The target is a hydrogenase expression/formation protein from Gammaproteobacteria, possibly a single domain of it. The site is a mostly helical surface where hydrophobic side chains lie among charged ones.

Target sequence: MPSPLVERLIEELNYPHLSEENFESFIQKEEFSVLFLTEQPKQFPESNDVAVILPELIKAFPKLTPAVVSTDYERELRGRYNFRAYPALVFLKQGKYLGDITKVRNWDEYMSMISDLLSKEPTCDPGIGTPVVFNPGPASCGH

Starting 75-residue minibinder: SGEEEAERRRLIERAIDLYAELQRLRPGGEPVDEEEREEQRRRMRSESLENLRRLIRIFEVLIEYEKERERERRQ

Structure prediction before any mutation:
Amino acid sequence: MPSPLVERLIEELNYPHLSEENFESFIQKEEFSVLFLTEQPKQFPESNDVAVILPELIKAFPKLTPAVVSTDYERELRGRYNFRAYPALVFLKQGKYLGDITKVRNWDEYMSMISDLLSKEPTCDPGIGTPVVFNPGPASCGH
Amino acid sequence: SGEEEAERRRLIERAIDLYAELQRLRPGGEPVDEEEREEQRRRMRSESLENLRRLIRIFEVLIEYEKERERERRQ
């Protein structure tokens, strides 16, 4: 059960809530997106901190479209994006991986890290659990 | 720039005071000593006034959440 601070993002700020059913369409549609993975706040109390920080990050980087990942889908995405800790913010450009920020950071760290991430070229998904489909096209990532 | 610098100093001290209050309210939070305060001042000196105000808003929301949790534990 999400904390009141995470629920605020979905219910009051209208952040998309992503599950297997809508995840791919969301990430392909958005130019830049940031995915918020919380696990369970009781196990990772830092998720409340990031839940309050994230709206301020969006104000600072308005190109980002935020979304909250449903807790029952987070495990699939942990494998896909190969991040090692919660809470996690995973950054994408047109559905392709830019990078992640795990745990709670100081504000100046977020500013520099996100600026760097948004300036990078995206890559294929890093994850161990992502199927490798051989497709040698020049822009292909082997989904 | 003298007025801006005075405002920057005020916002930094406010942010540090809120950070220390948040640590006091959290279960297992550690007291914020003068060494930690000085490190936070150093980190915050390069921040814009807008970003300092943003940090203050973040801390205020978290503090109100922690106060509500404390009240609920007393019930």

The binder's third helix lies across target Val52, Ile53 and Trp107, reaching Leu5 at one end of the site. Acidic target residues Asp49, Glu56 and Asp108 border this patch. All structures and binding effects here are computed, and none has been tested by experiment. Each candidate is made from the best design so far, the incumbent, and compared with it.

Q: Is R26S predicted to be bad news for binding?

A: Yes, it suffers badly. Arg26, in a binder loop, forms a salt bridge with target Asp49. Serine is short and uncharged, so it cannot replace that link, and the candidate has no reliable placement on the target.

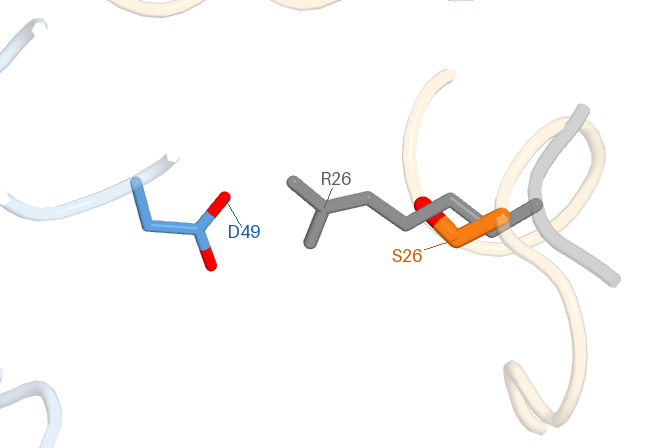
R26S laid onto the earlier pose near Asp49, with the old side chain gray, the new one orange and target residues blue. The close-ups each come from a single predicted structure, whose polar contacts are dashed; a bond that most other predictions lack is treated as absent in the text.

Q: If the R26F variant were made, would it be expected to lose grip?

A: Yes, its grip would loosen greatly. Phenylalanine restores bulk but offers target Asp49 no charge, and the pose is again uncertain. Size alone apparently cannot replace the salt bridge.

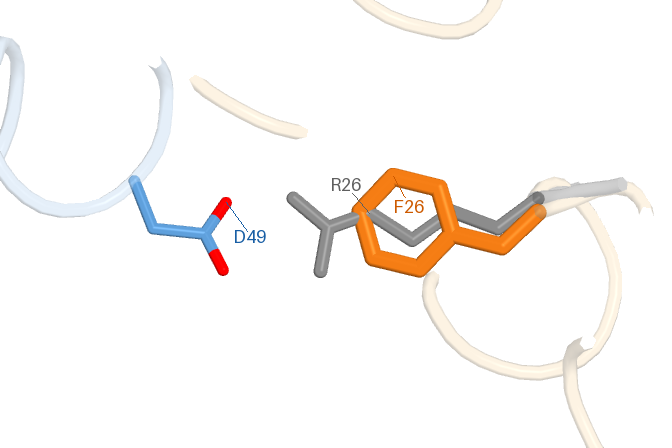
R26F laid onto the earlier pose beside target Asp49.

Q: Does R54K undermine the incumbent's predicted binding?

A: Yes, it does. Arg54, on the binder's third helix, rests against target Glu56, Ala60 and Trp107 and pairs with Glu56's charge. Lysine is also positive, yet yields no dependable pose. Arginine's longer reach and flat tip may matter here.

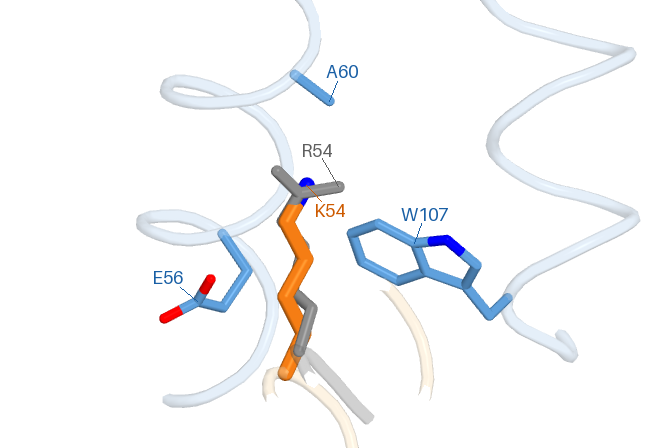
R54K with target Glu56, Ala60 and Trp107.

Q: Does E70A reduce predicted binding?

A: No, binding holds about level. Position 70 lies farther along the third helix, where neither glutamate nor alanine keeps a steady contact with the target. The incumbent stays.

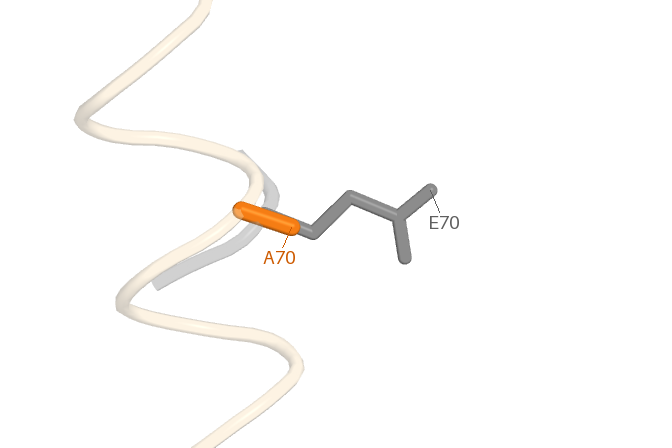
E70A, with no target residue close enough to draw.

Q: Would a candidate with E47D and L62G be predicted to bind weaker or stronger?

A: Much weaker, most likely, and its placement is uncertain. Binder loop residue Glu47 sits near target Asp108, and aspartate retains that like charge. Binder Leu62 covers target Asp49 and Val52, whereas glycine has no side chain and tends to destabilize helices. L62G is the likelier culprit, though neither substitution is tried alone.

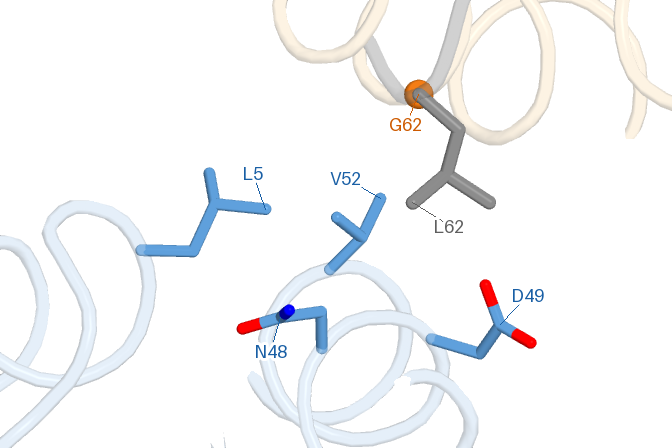
L62G with target Leu5, Asn48, Asp49 and Val52.

Q: Are R54Y and L62Y together bad news for modelled binding?

A: Yes, it suffers, and the pose shifts. Binder Tyr54 meets target Ile53, Asn106 and Trp107 and hydrogen-bonds to the Arg105 backbone, but lacks arginine's bridge to Glu56. Binder Tyr62 keeps leucine's contacts, adds target Leu5 and hydrogen-bonds to Asp49.

Binder Ser48 and Asn51 also gain hydrogen bonds around target Trp107 and Asp108. However, the Arg26 salt bridge disappears, and binder Asn51 and Ile58 lose their packing against Trp107 and Glu56, respectively. The new bonds apparently do not repay these losses.

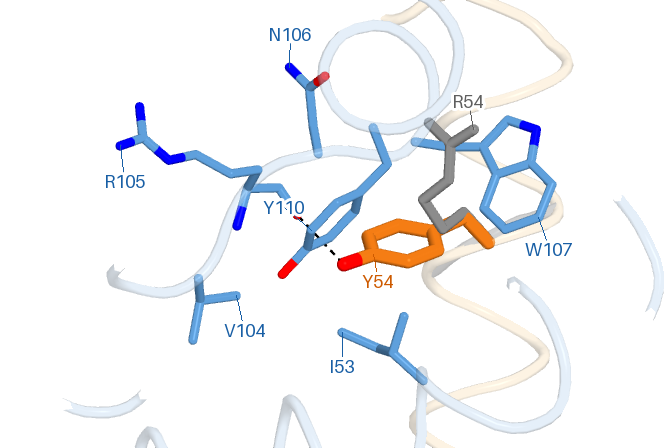
R54Y, with the old binder laid onto the new pose, near target Ile53, Arg105, Asn106 and Trp107.

Q: Would a variant carrying N51L and I58F be expected to lose grip?

A: Yes, severely, with no convincing pose. Binder Asn51 lies against target Trp107, while binder Ile58 fits among Val52, Ile53, Glu56 and Trp107. Leucine removes a polar group and phenylalanine may crowd the center of the site, but their effects cannot be separated.

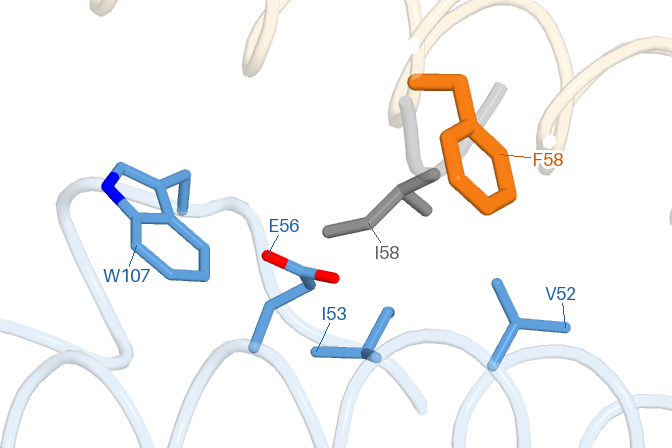
I58F among target Val52, Ile53, Glu56 and Trp107.

Q: Do I58V and V61T undermine the incumbent's predicted binding?

A: No, they build on it, and this candidate becomes the incumbent. The smaller binder Val58 keeps target Val52 and Ile53 but no longer reaches Glu56 or Trp107. Binder Thr61 touches Val52 as valine did, with a hydroxyl replacing a methyl. The helix may seat more comfortably, but the contacts do not explain the gain or show which substitution supplies it.

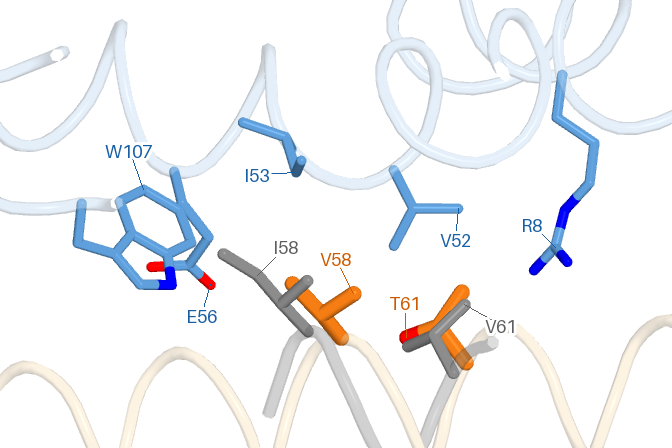
I58V and V61T with target Arg8, Val52, Ile53, Glu56 and Trp107.

Q: Does Y65Q reduce predicted binding?

A: Yes, sharply. In the incumbent, binder Tyr65 lies against target Pro4 and Leu5. Flexible, polar glutamine probably covers these nonpolar residues poorly, and the binder finds no well-defined position.

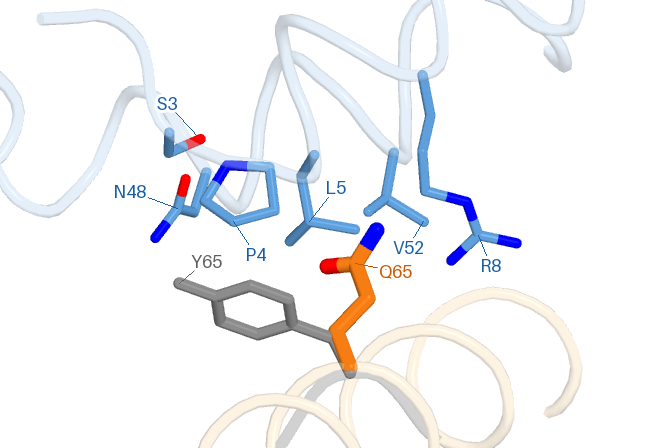
Y65Q laid onto the earlier pose near target Pro4, Leu5 and Asn48.

Q: With R26F and V58I, would modelled binding be weaker or stronger?

A: Far weaker, most likely, and the pose is unreliable. Binder position 26 loses its bridge to target Asp49, while position 58 regains a larger side chain beside Val52 and Ile53. R26F was very damaging alone, so it could account for this without any help from V58I.

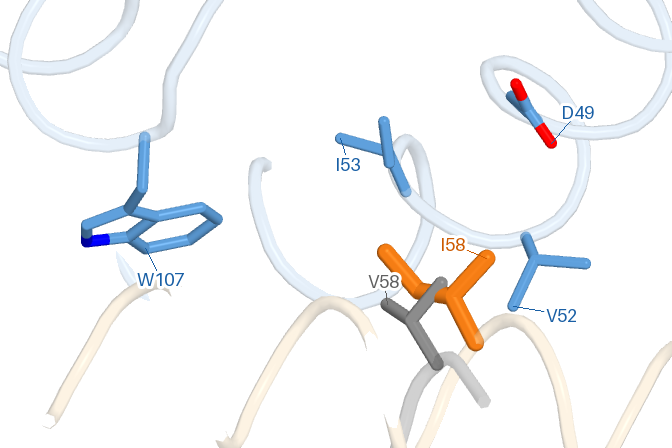
V58I with target Asp49, Val52, Ile53 and Trp107.

Q: Is the pair E47Q and V58A predicted to be bad news for binding?

A: Yes, it suffers. Binder Gln47 removes the like charge near target Asp108, touches that residue and Trp107, and hydrogen-bonds to Trp107. Binder Ala58, however, only grazes Val52 and loses Ile53. The thinner central packing plausibly outweighs any benefit in the loop, though E47Q's own effect is unknown.

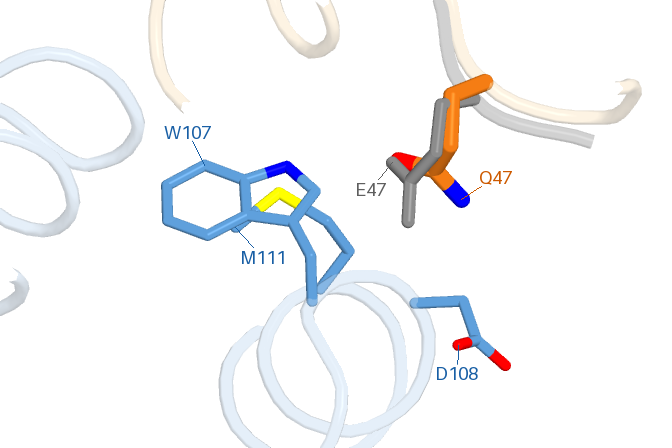
E47Q, with the old binder laid onto the new pose, near target Trp107, Asp108 and Met111.

Q: If the Y65T variant were made, would its predicted grip loosen?

A: Yes, greatly, leaving no trustworthy pose. Threonine keeps a hydroxyl but is probably too short to cover target Pro4 and Leu5. As with glutamine, the missing ring is the likely problem.

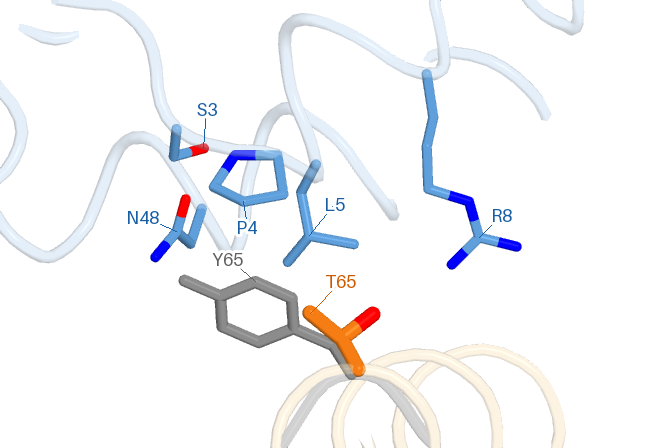
Y65T laid onto the earlier pose near target Pro4, Leu5 and Asn48.

Q: Does L55H undermine what the incumbent is predicted to do well?

A: No, it builds on it, and the substitution is carried forward. Leu55, on the binder's third helix, only brushes target Trp107. His55 settles against it, and binder Val58 now reaches Trp107 too. Histidine's flat ring seems to suit the tryptophan's broad surface.

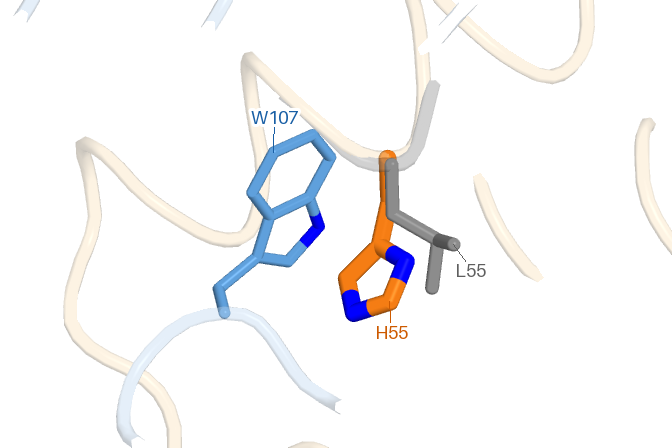
L55H beside target Trp107.

Q: Does R54A reduce modelled binding?

A: Yes, it does. Binder Arg54 now lies against target Trp107 and Met111. Alanine touches Glu56 and Trp107 but loses Met111. Binder Asn51 also loses the hydrogen bond it has by now formed with target Asp108, and Val58 slips off Trp107. Arginine's long side chain may therefore help seat its neighbors.

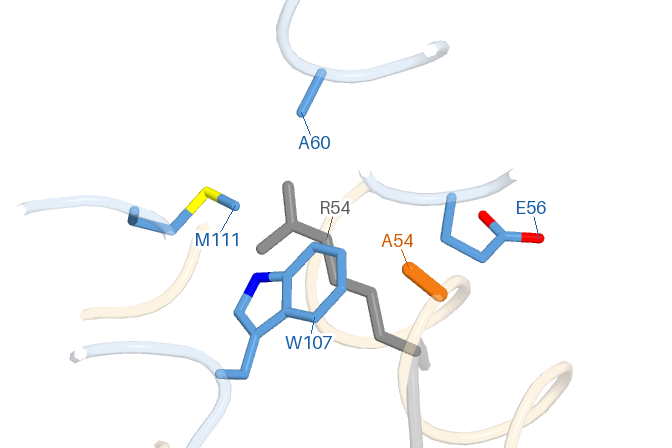
R54A with target Glu56, Ala60, Trp107 and Met111.

Q: Would the N51D variant be expected to bind weaker or stronger?

A: Much weaker, most likely. Binder Asn51 touches target Trp107 and hydrogen-bonds to Asp108. Aspartate stays against Trp107 and hydrogen-bonds to it, but the Asp108 bond is gone, as is binder Val58's contact with Trp107. Since the shape hardly changes, repulsion from Asp108 is a likely cause.

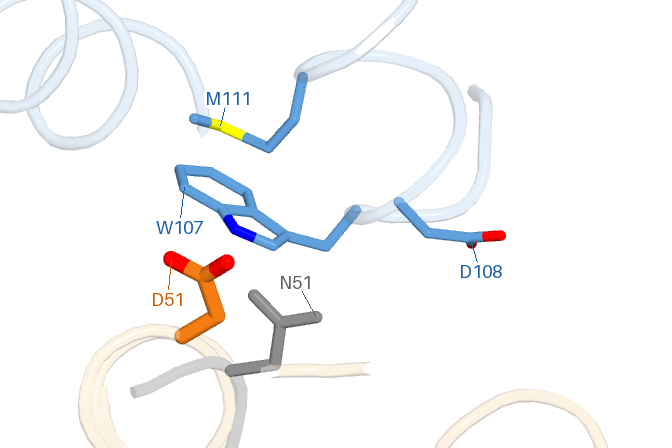
N51D with target Trp107, Asp108 and Met111.

Q: Is Y65F bad news for predicted binding?

A: No, it is roughly neutral, and the incumbent keeps Tyr65. Phenylalanine covers target Pro4 and Leu5 just as tyrosine does. Alongside the glutamine and threonine results, this suggests that the ring matters and the hydroxyl is dispensable.

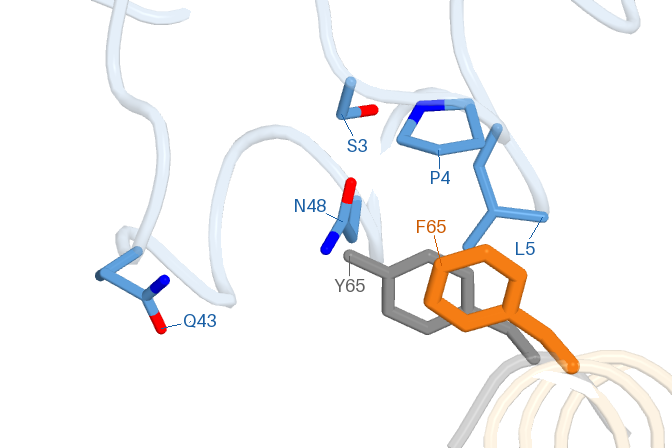
Y65F near target Pro4, Leu5 and Asn48.

Q: Would a variant with R26E and N51L be expected to lose grip?

A: Yes, drastically, with no credible pose. Binder Glu26 brings a negative charge to the position that paired with target Asp49, and binder Leu51 cannot offer asparagine's hydrogen bond to Asp108. Either could be responsible.

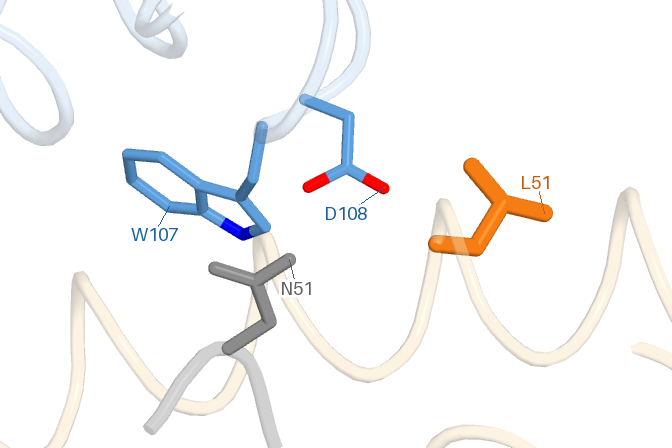
N51L laid onto the earlier pose beside target Trp107 and Asp108.

The best design overall carries L55H, I58V and V61T. It has a confidently modelled interface and is predicted to bind far better than the start.

Final sequence: SGEEEAERRRLIERAIDLYAELQRLRPGGEPVDEEEREEQRRRMRSESLENLRRHIRVFETLIEYEKERERERRQ

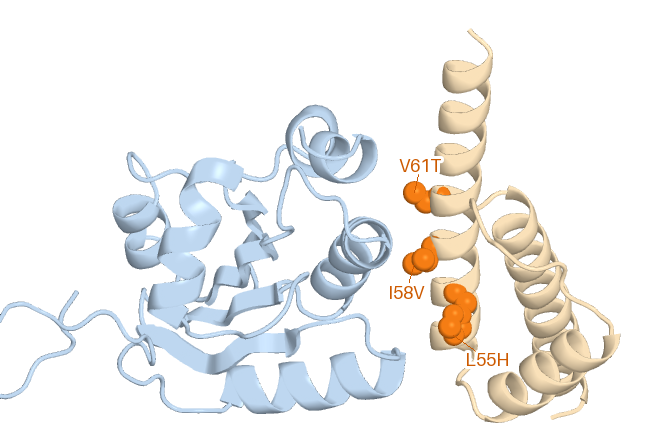
The final complex, with the target pale blue, the binder pale orange and side chains that differ from the start as orange spheres.

The predictions favor a binder helix with modest side chains over target Val52 and Ile53: Val58 and Thr61, with Leu62 spanning Val52 and Asp49. Around target Trp107 they favor histidine at binder position 55, arginine at 54 and a neutral hydrogen-bonding asparagine at 51, facing Asp108. Binder position 65 needs an aromatic ring against target Pro4 and Leu5, and position 26 needs arginine opposite Asp49. Binder Arg57 also bridges to target Glu56, though its contribution is untested.

The predictions argue against replacing Arg26 or Arg54, putting a negative charge at 51, or removing the ring at 65. Much larger or smaller side chains at 58 and 62 also look risky, although that evidence comes only from paired substitutions.